# Mutating a minibinder against a cyanobacterial DUF3368 protein

Target, a DUF3368 domain-containing protein from Cyanophyceae: MKAISNSSILIALSRIERLELLHLRFPEGILVPQAVWREVVETGSGRPGAEEVASVSWVTVRPVGNKALVSLLRLGLDEGEAEAIALSLEEPAEAILLDEKNARRTAKRLGWEHFTFAT

Starting minibinder, 77 residues: SREFFEALLEASSEMLEKLEKYLEDEEDEEYKEFKKKLAKLRERLEEIEEENDEDNEDELMRIFFSLLHIYMIVFNR

Backbone model:
Amino acid sequence: MKAISNSSILIALSRIERLELLHLRFPEGILVPQAVWREVVETGSGRPGAEEVASVSWVTVRPVGNKALVSLLRLGLDEGEAEAIALSLEEPAEAILLDEKNARRTAKRLGWEHFTFAT
Amino acid sequence: SREFFEALLEASSEMLEKLEKYLEDEEDEEYKEFKKKLAKLRERLEEIEEENDEDNEDELMRIFFSLLHIYMIVFNR
Repeated sequence: MKAISNSSILIALSRIERLELLHLRFPEGILVPQAVWREVVETGSGRPGAEEVASVSWVTVRPVGNKALVSLLRLGLDEGEAEAIALSLEEPAEAILLDEKNARRTAKRLGWEHFTFAT
Repeated sequence: SREFFEALLEASSEMLEKLEKYLEDEEDEEYKEFKKKLAKLRERLEEIEEENDEDNEDELMRIFFSLLHIYMIVFNR
């Protein structure tokens, strides 16, 4: 199964030249929602790490279908985090990678107790 | 997987060593808290390495991301 990630984790790993750790751990790859991809490609252009993340074949964009849930989650989370959590309820994934405290707590309440990774 | 566990240990050890070396000569008050966190993380990382038990993978991941967080703050990336 794939894992779902936010942008900050992917870029940080690329900056320390360890992005391959995720492919090693999740050989089927990483899913990112549209908002996360936009952050990497559009706002991260020219930043160290963003080009590598945008170029690897094992990072795939997946749109979120449940927009109402995203809107509800946006009451307490930013767009990328809200979309990542909503995507995790639509896609079979073995993990969700989140570094922000409120996002991690929300994922845990929705049943991700054993598959969240955080700073 | 054994390969991932070993790669994670190596990456964690490398970040920790770089952070310790960079902060060794820094006397800023801001970095005192990071030095205390790094000392605790080193102690636990060494225990995990000695135990050499893949069942510690989840804890090792938490150590890795804690180091990564500090790394990004310190090196302004």

The target site combines the nonpolar helical residues Ala12, Leu13, Ile16, Leu21 and Leu24 with the positively charged Arg15, Arg18 and Arg25. Target loop residues Thr116, Phe117 and Thr119 complete it. The binder faces this surface with helices 1 and 3 and its C-terminal loop.

All structures and binding effects here are computed predictions, not experimental measurements. Each mutant is made from the best binder so far, called the reference, and compared with it.

## A11V and E14I

Would swapping the reference for the A11V/E14I mutant improve predicted binding? No, it is a setback. Binder Val11 touches target Arg18 as alanine does, but Ile14 cannot replace the salt bridge from binder Glu14 to that arginine, a likely cost.

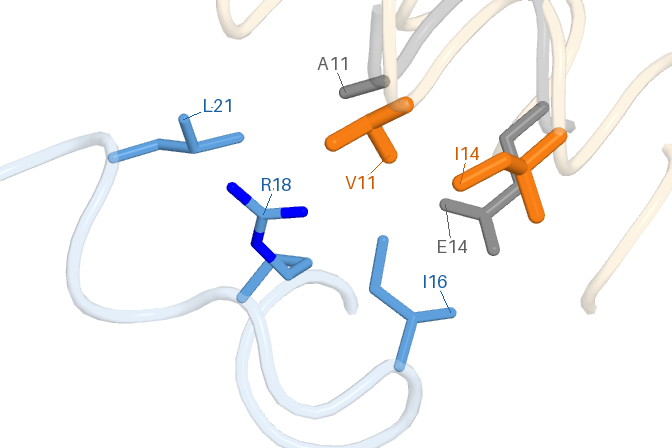
A11V and E14I near target Ile16, Arg18 and Leu21, with old side chains gray, new ones orange and target residues blue. In every panel, a dashed line is a polar contact in that particular model; the text counts only contacts that most of the models share.

## F4I and H69L

Do F4I and H69L improve modelled binding? No, they are roughly neutral. The smaller binder Ile4 keeps target Leu24 and Arg25 but loses Leu21, while position 69 trades target Thr119 for Asp99 and Phe117. The binder shifts, and its Leu8 and Met61 gain contacts that may compensate.

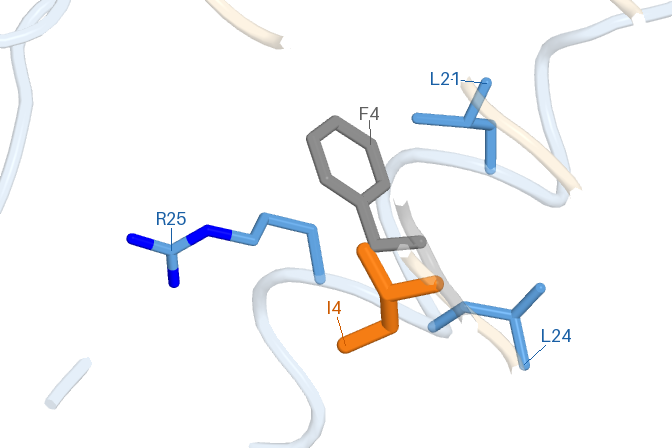
F4I beside target Leu21, Leu24 and Arg25.

## A7D and F64I

What do A7D and F64I do to predicted binding strength? It falls sharply. In the reference, binder Phe64 rests against target Leu13, Ile16 and Leu21, and binder Ala7 grazes target Leu21 and Leu24. The mutant cannot be placed reliably; an acid beside those leucines may be unfavorable.

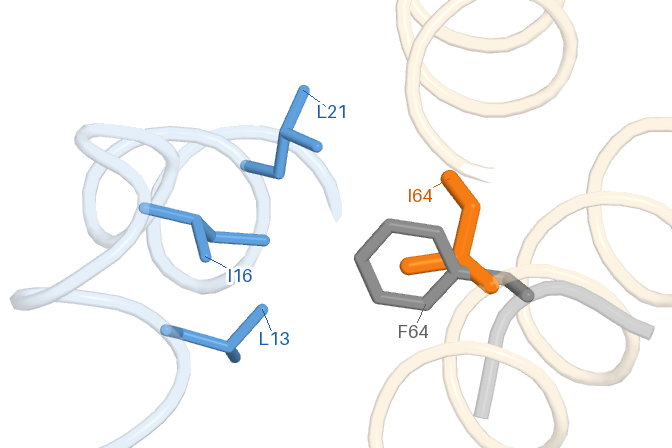
F64I among target Leu13, Ile16 and Leu21.

## F4K and F65M

Following F4K and F65M, how does the binder compare with the reference? It is predicted to bind far worse. Binder Met65 preserves contact with target Phe117. Binder Lys4 touches target Leu24 and hydrogen-bonds to its backbone but loses target Leu21 and Arg25, suggesting that lysine replaces the ring poorly. Binder Asp58 also takes over Glu57's salt bridge to target Arg25.

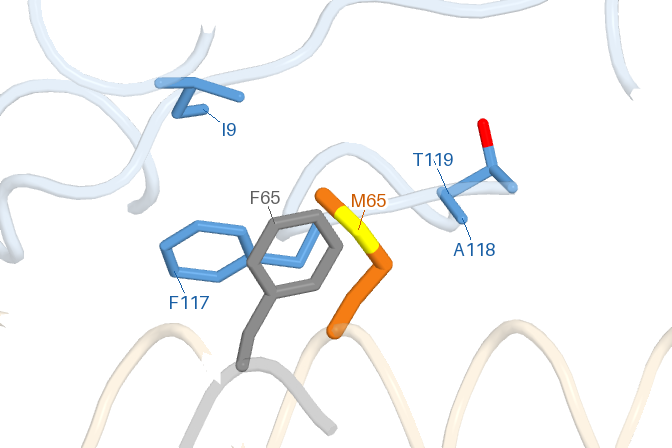
F65M near target Ile9, Phe117 and Thr119.

## A11Y and R77D

Would adopting A11Y and R77D improve computed binding? No, it is a lateral change. Binder Tyr11 reaches target Leu21 as well as Arg18, whereas position 77 loses its packing and backbone hydrogen bond with target Arg15. Gain and loss may cancel.

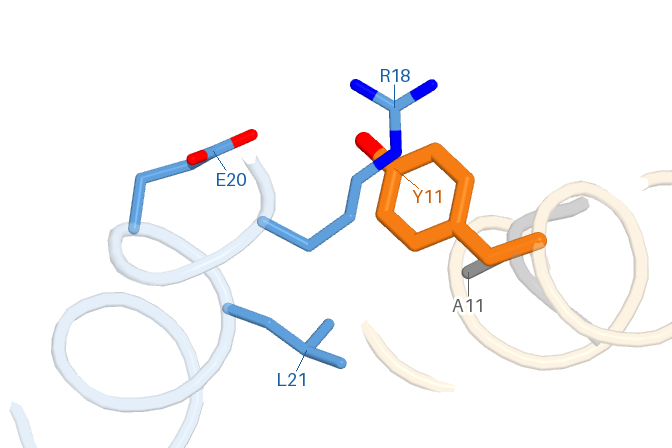
A11Y beside target Arg18, Glu20 and Leu21.

## F4R and M72F

Do F4R and M72F improve predicted binding? No, they make it much worse. Binder Phe4 normally covers target Leu21, Leu24 and Arg25, and binder Met72 meets target Ala12. The mutant has no dependable placement, so charge repulsion at 4 and crowding at 72 remain guesses.

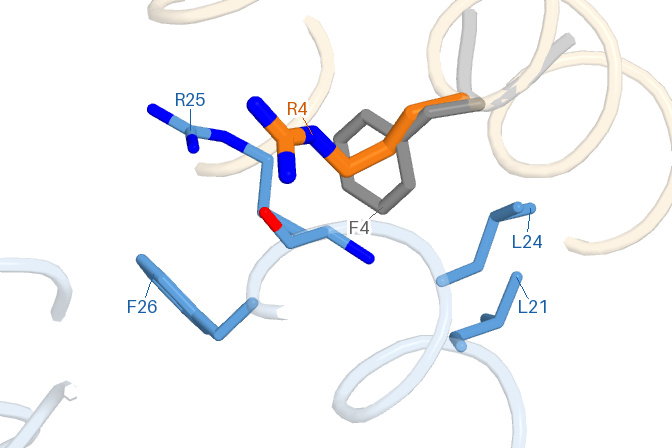
F4R laid onto the reference pose, near target Leu21, Leu24 and Arg25.

## L8I and F64L

How do L8I and F64L affect modelled binding strength? It is about unchanged. Binder position 8 still grazes target Leu21, while the smaller binder Leu64 only brushes target Leu13, Ile16 and Leu21. New contacts, including a salt bridge from binder Asp58 to target Arg25, may offset the looser fit.

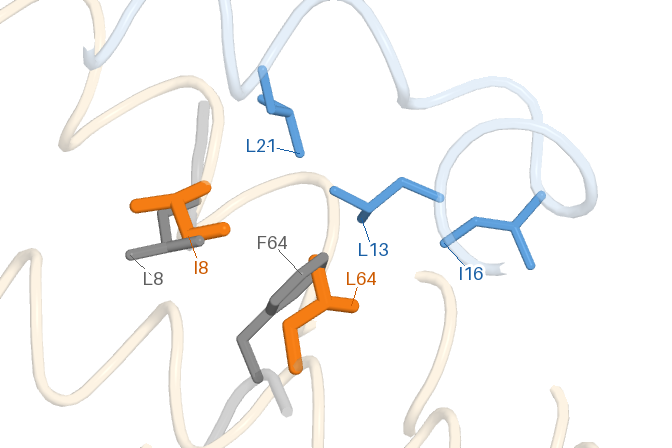
F64L and L8I near target Leu13, Ile16 and Leu21.

## E24K and N76Y

With E24K and N76Y, how does the binder compare with the reference? It is predicted to bind better, and both mutations carry forward. Binder Tyr76 lies against target Arg15, where asparagine makes no lasting contact. Aromatic rings pair well with arginine's flat, charged end, a plausible explanation, although binder Lys24 could contribute without touching the target.

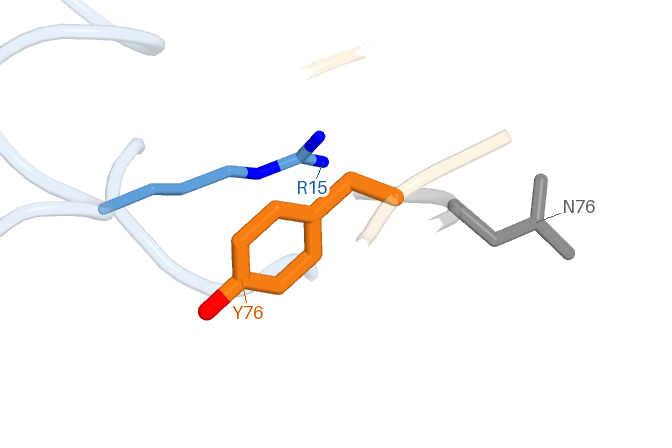
N76Y beside target Arg15.

## L8F and E14K

Would switching to L8F and E14K improve predicted binding? No, it is a step back. Binder Phe8 gains target Leu21 and Arg25, but binder Phe4, Met15 and Phe64 lose packing. Binder Lys14 replaces the salt bridge with a positive charge near target Arg18, probably repelling it.

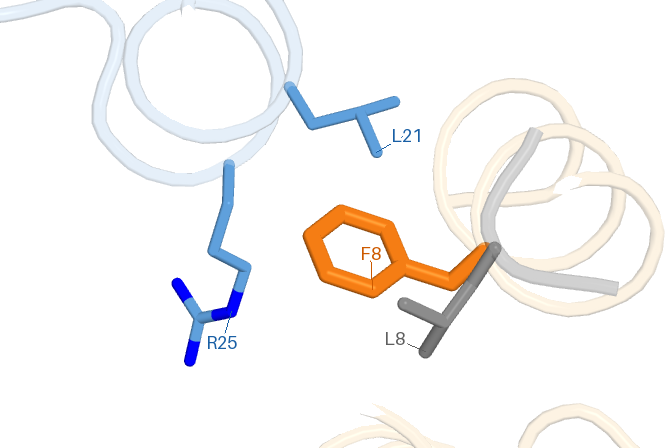
L8F beside target Leu21 and Arg25.

## F4M and L68K

Do F4M and L68K improve computed binding? No, it becomes far worse, with no trustworthy bound arrangement. In the reference, binder Leu68 nestles against target Ala12, Leu13 and Ile16. Burying a charge there is probably costly, though losing the binder's Phe4 ring may also matter.

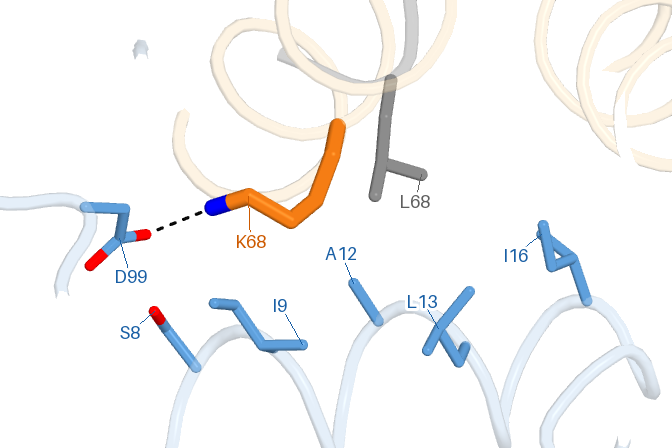
L68K among target Ala12, Leu13 and Ile16.

## Y31A and M61E

What is the impact of Y31A and M61E on predicted binding strength? It increases, and this mutant becomes the reference. Binder position 61 exchanges packing against target Phe117 for a salt bridge to target Arg25, replacing the one from binder Glu57. It may be the better place for that acid, but Y31A, away from the interface in helix 2, is not tested separately.

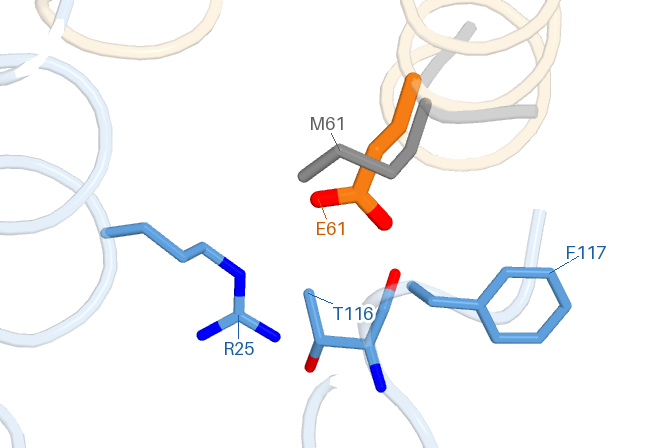
M61E near target Arg25, Thr116 and Phe117.

## E33R and H69G

After E33R and H69G, how does the binder compare with the reference? It is expected to bind comparably. Binder His69 no longer holds its starting contact with target Thr119 in this reference, and neither mutated position steadily touches the target before or after.

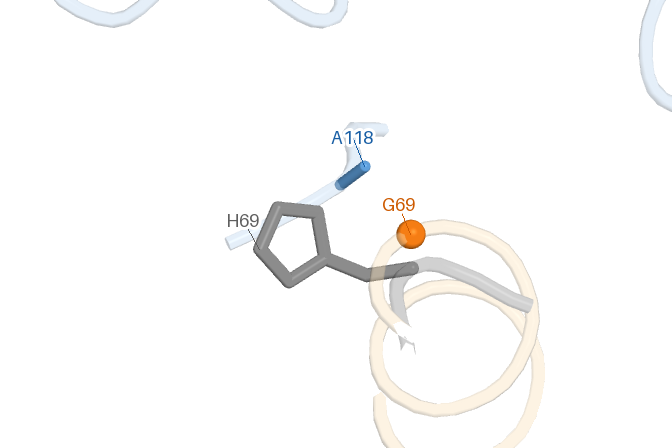
H69G near target Ala118.

## L8F and E14R

Would replacing the reference with the L8F/E14R mutant improve modelled binding? No, it is a setback. Binder Phe8 again reaches target Leu21 and Arg25, while binder Arg14 brings a like charge to target Arg18. The binder shifts and its Phe64 and Leu68 leave target Ile16. A new bridge from binder Glu10 to target Arg18 apparently cannot compensate.

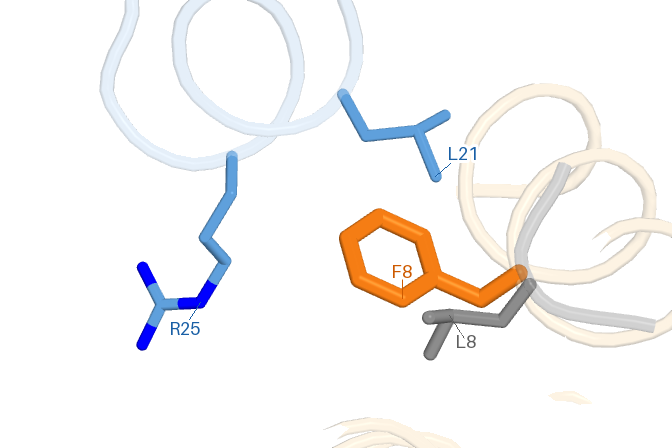
L8F near target Leu21 and Arg25.

## E14R and E61Y

Do E14R and E61Y improve predicted binding? No, they weaken it. The salt bridges to target Arg18 and Arg25 disappear, which probably explains the decline. Binder Arg14 finds no stable partner, and binder Tyr61 leans on target Thr116 instead.

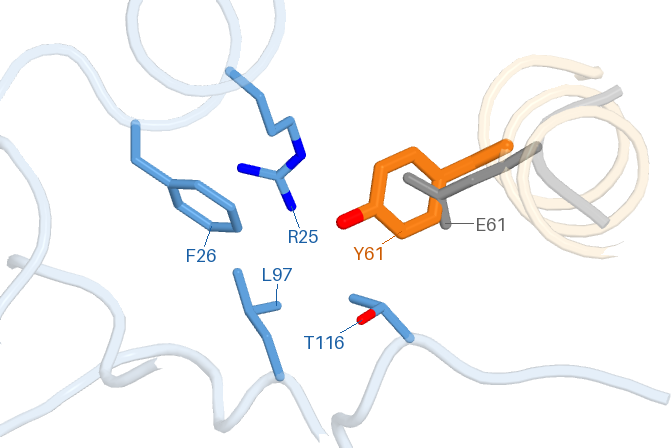
E61Y near target Arg25, Phe26 and Thr116.

## E3F and F4W

How do E3F and F4W affect computed binding strength? It drops steeply. Binder Phe3 only skims target Leu24, which glutamate packs against, while binder Trp4 retains target Leu21, Leu24 and Arg25. These contacts do not explain so large a loss.

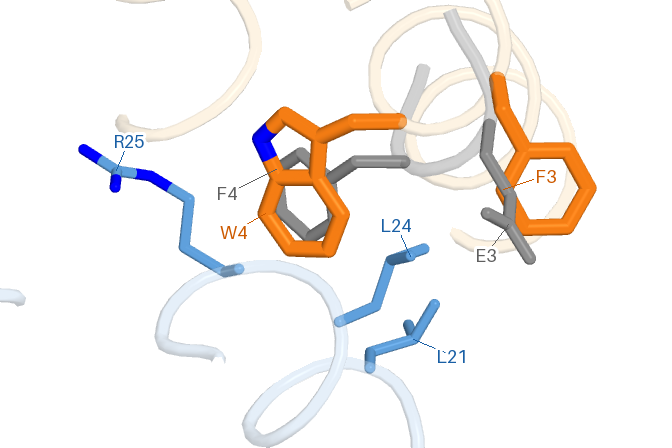
F4W and E3F beside target Leu21, Leu24 and Arg25.

## A7M and A11F

Following A7M and A11F, how does the binder compare with the reference? It is predicted to bind far worse. Both larger side chains press on target Leu21, while binder Phe64 loses target Ile16 and binder Met72 loses target Arg15. Since an earlier mutant tolerates tyrosine at 11, crowding from binder Met7 or the pair seems likelier than from the ring alone.

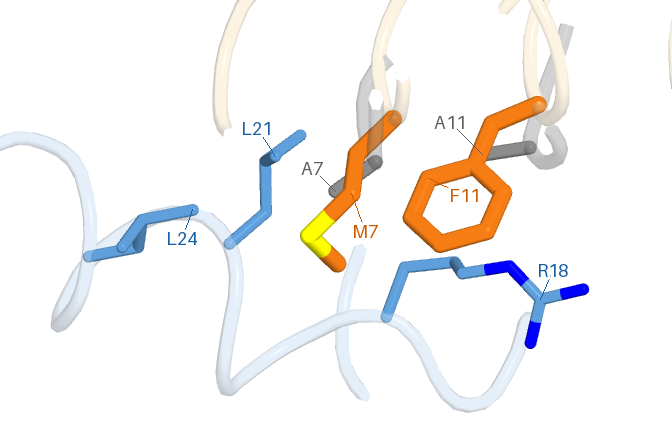
A11F and A7M near target Arg18, Leu21 and Leu24.

## L8R and Y71V

Would taking L8R and Y71V improve predicted binding? No, it is a major setback, and the binder's placement becomes uncertain. L8R puts a charge where the reference grazes target Leu21, and Y71V removes a ring that covers target Ile16. Either could be responsible.

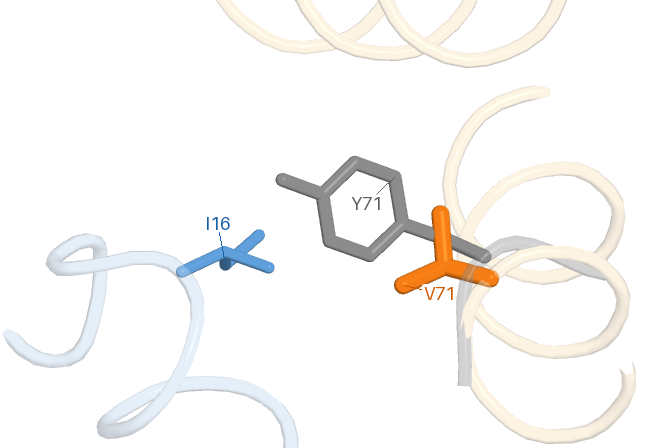
Y71V laid onto the reference pose, beside target Ile16.

## A7R and E61D

Do A7R and E61D improve modelled binding? No, they make it far worse. Binder Asp61 touches target Phe115 and no longer bridges to Arg25, perhaps because aspartate is too short. Binder Arg7 adds bulk and charge yet only brushes target Glu20, Leu21 and Leu24, and may share the blame.

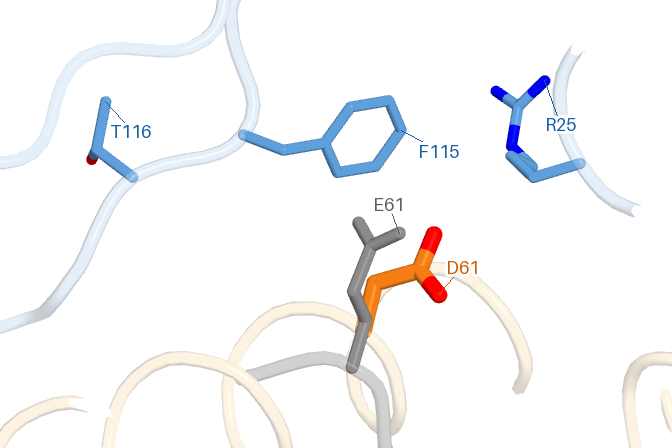
E61D near target Arg25, Phe115 and Thr116.

## What this target wants from a binder

The best design carries E24K, Y31A, M61E and N76Y. It is predicted to bind better than the start, with a confidently modelled interface.

Final sequence: SREFFEALLEASSEMLEKLEKYLKDEEDEEAKEFKKKLAKLRERLEEIEEENDEDNEDELERIFFSLLHIYMIVFYR

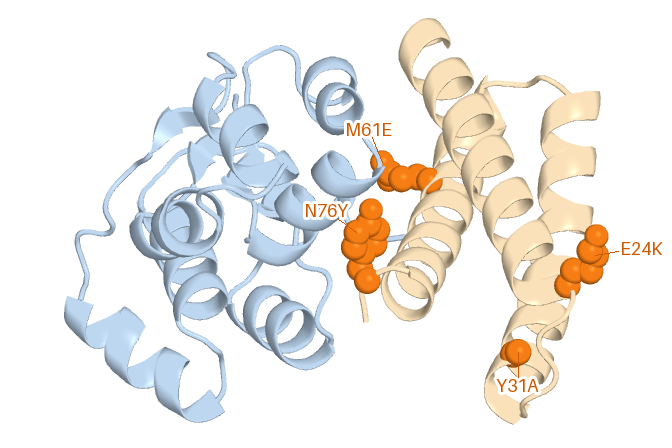
The final complex, with the target pale blue, the binder pale orange and side chains that differ from the start as orange spheres.

The predictions favor a nonpolar center. Binder Phe4 covers target Leu21, Leu24 and Arg25, while binder Met15, Phe64, Leu68 and Tyr71 surround target Ile16, and binder Met72 meets target Ala12 and Arg15. Mutants with isoleucine at 4 or leucine at 64 hold level, so some smaller nonpolar residues appear acceptable.

Around that center, the predictions favor a partner for each target arginine: binder Glu14 for Arg18, binder Glu61 for Arg25, and the aromatic binder Tyr76 for Arg15. Binder position 69 appears permissive.

They disfavor charges at binder positions 4, 8 and 68, larger residues in place of Ala7, and loss of either bridging glutamate. Because every mutant carries a pair of mutations, these single-position preferences remain inferences.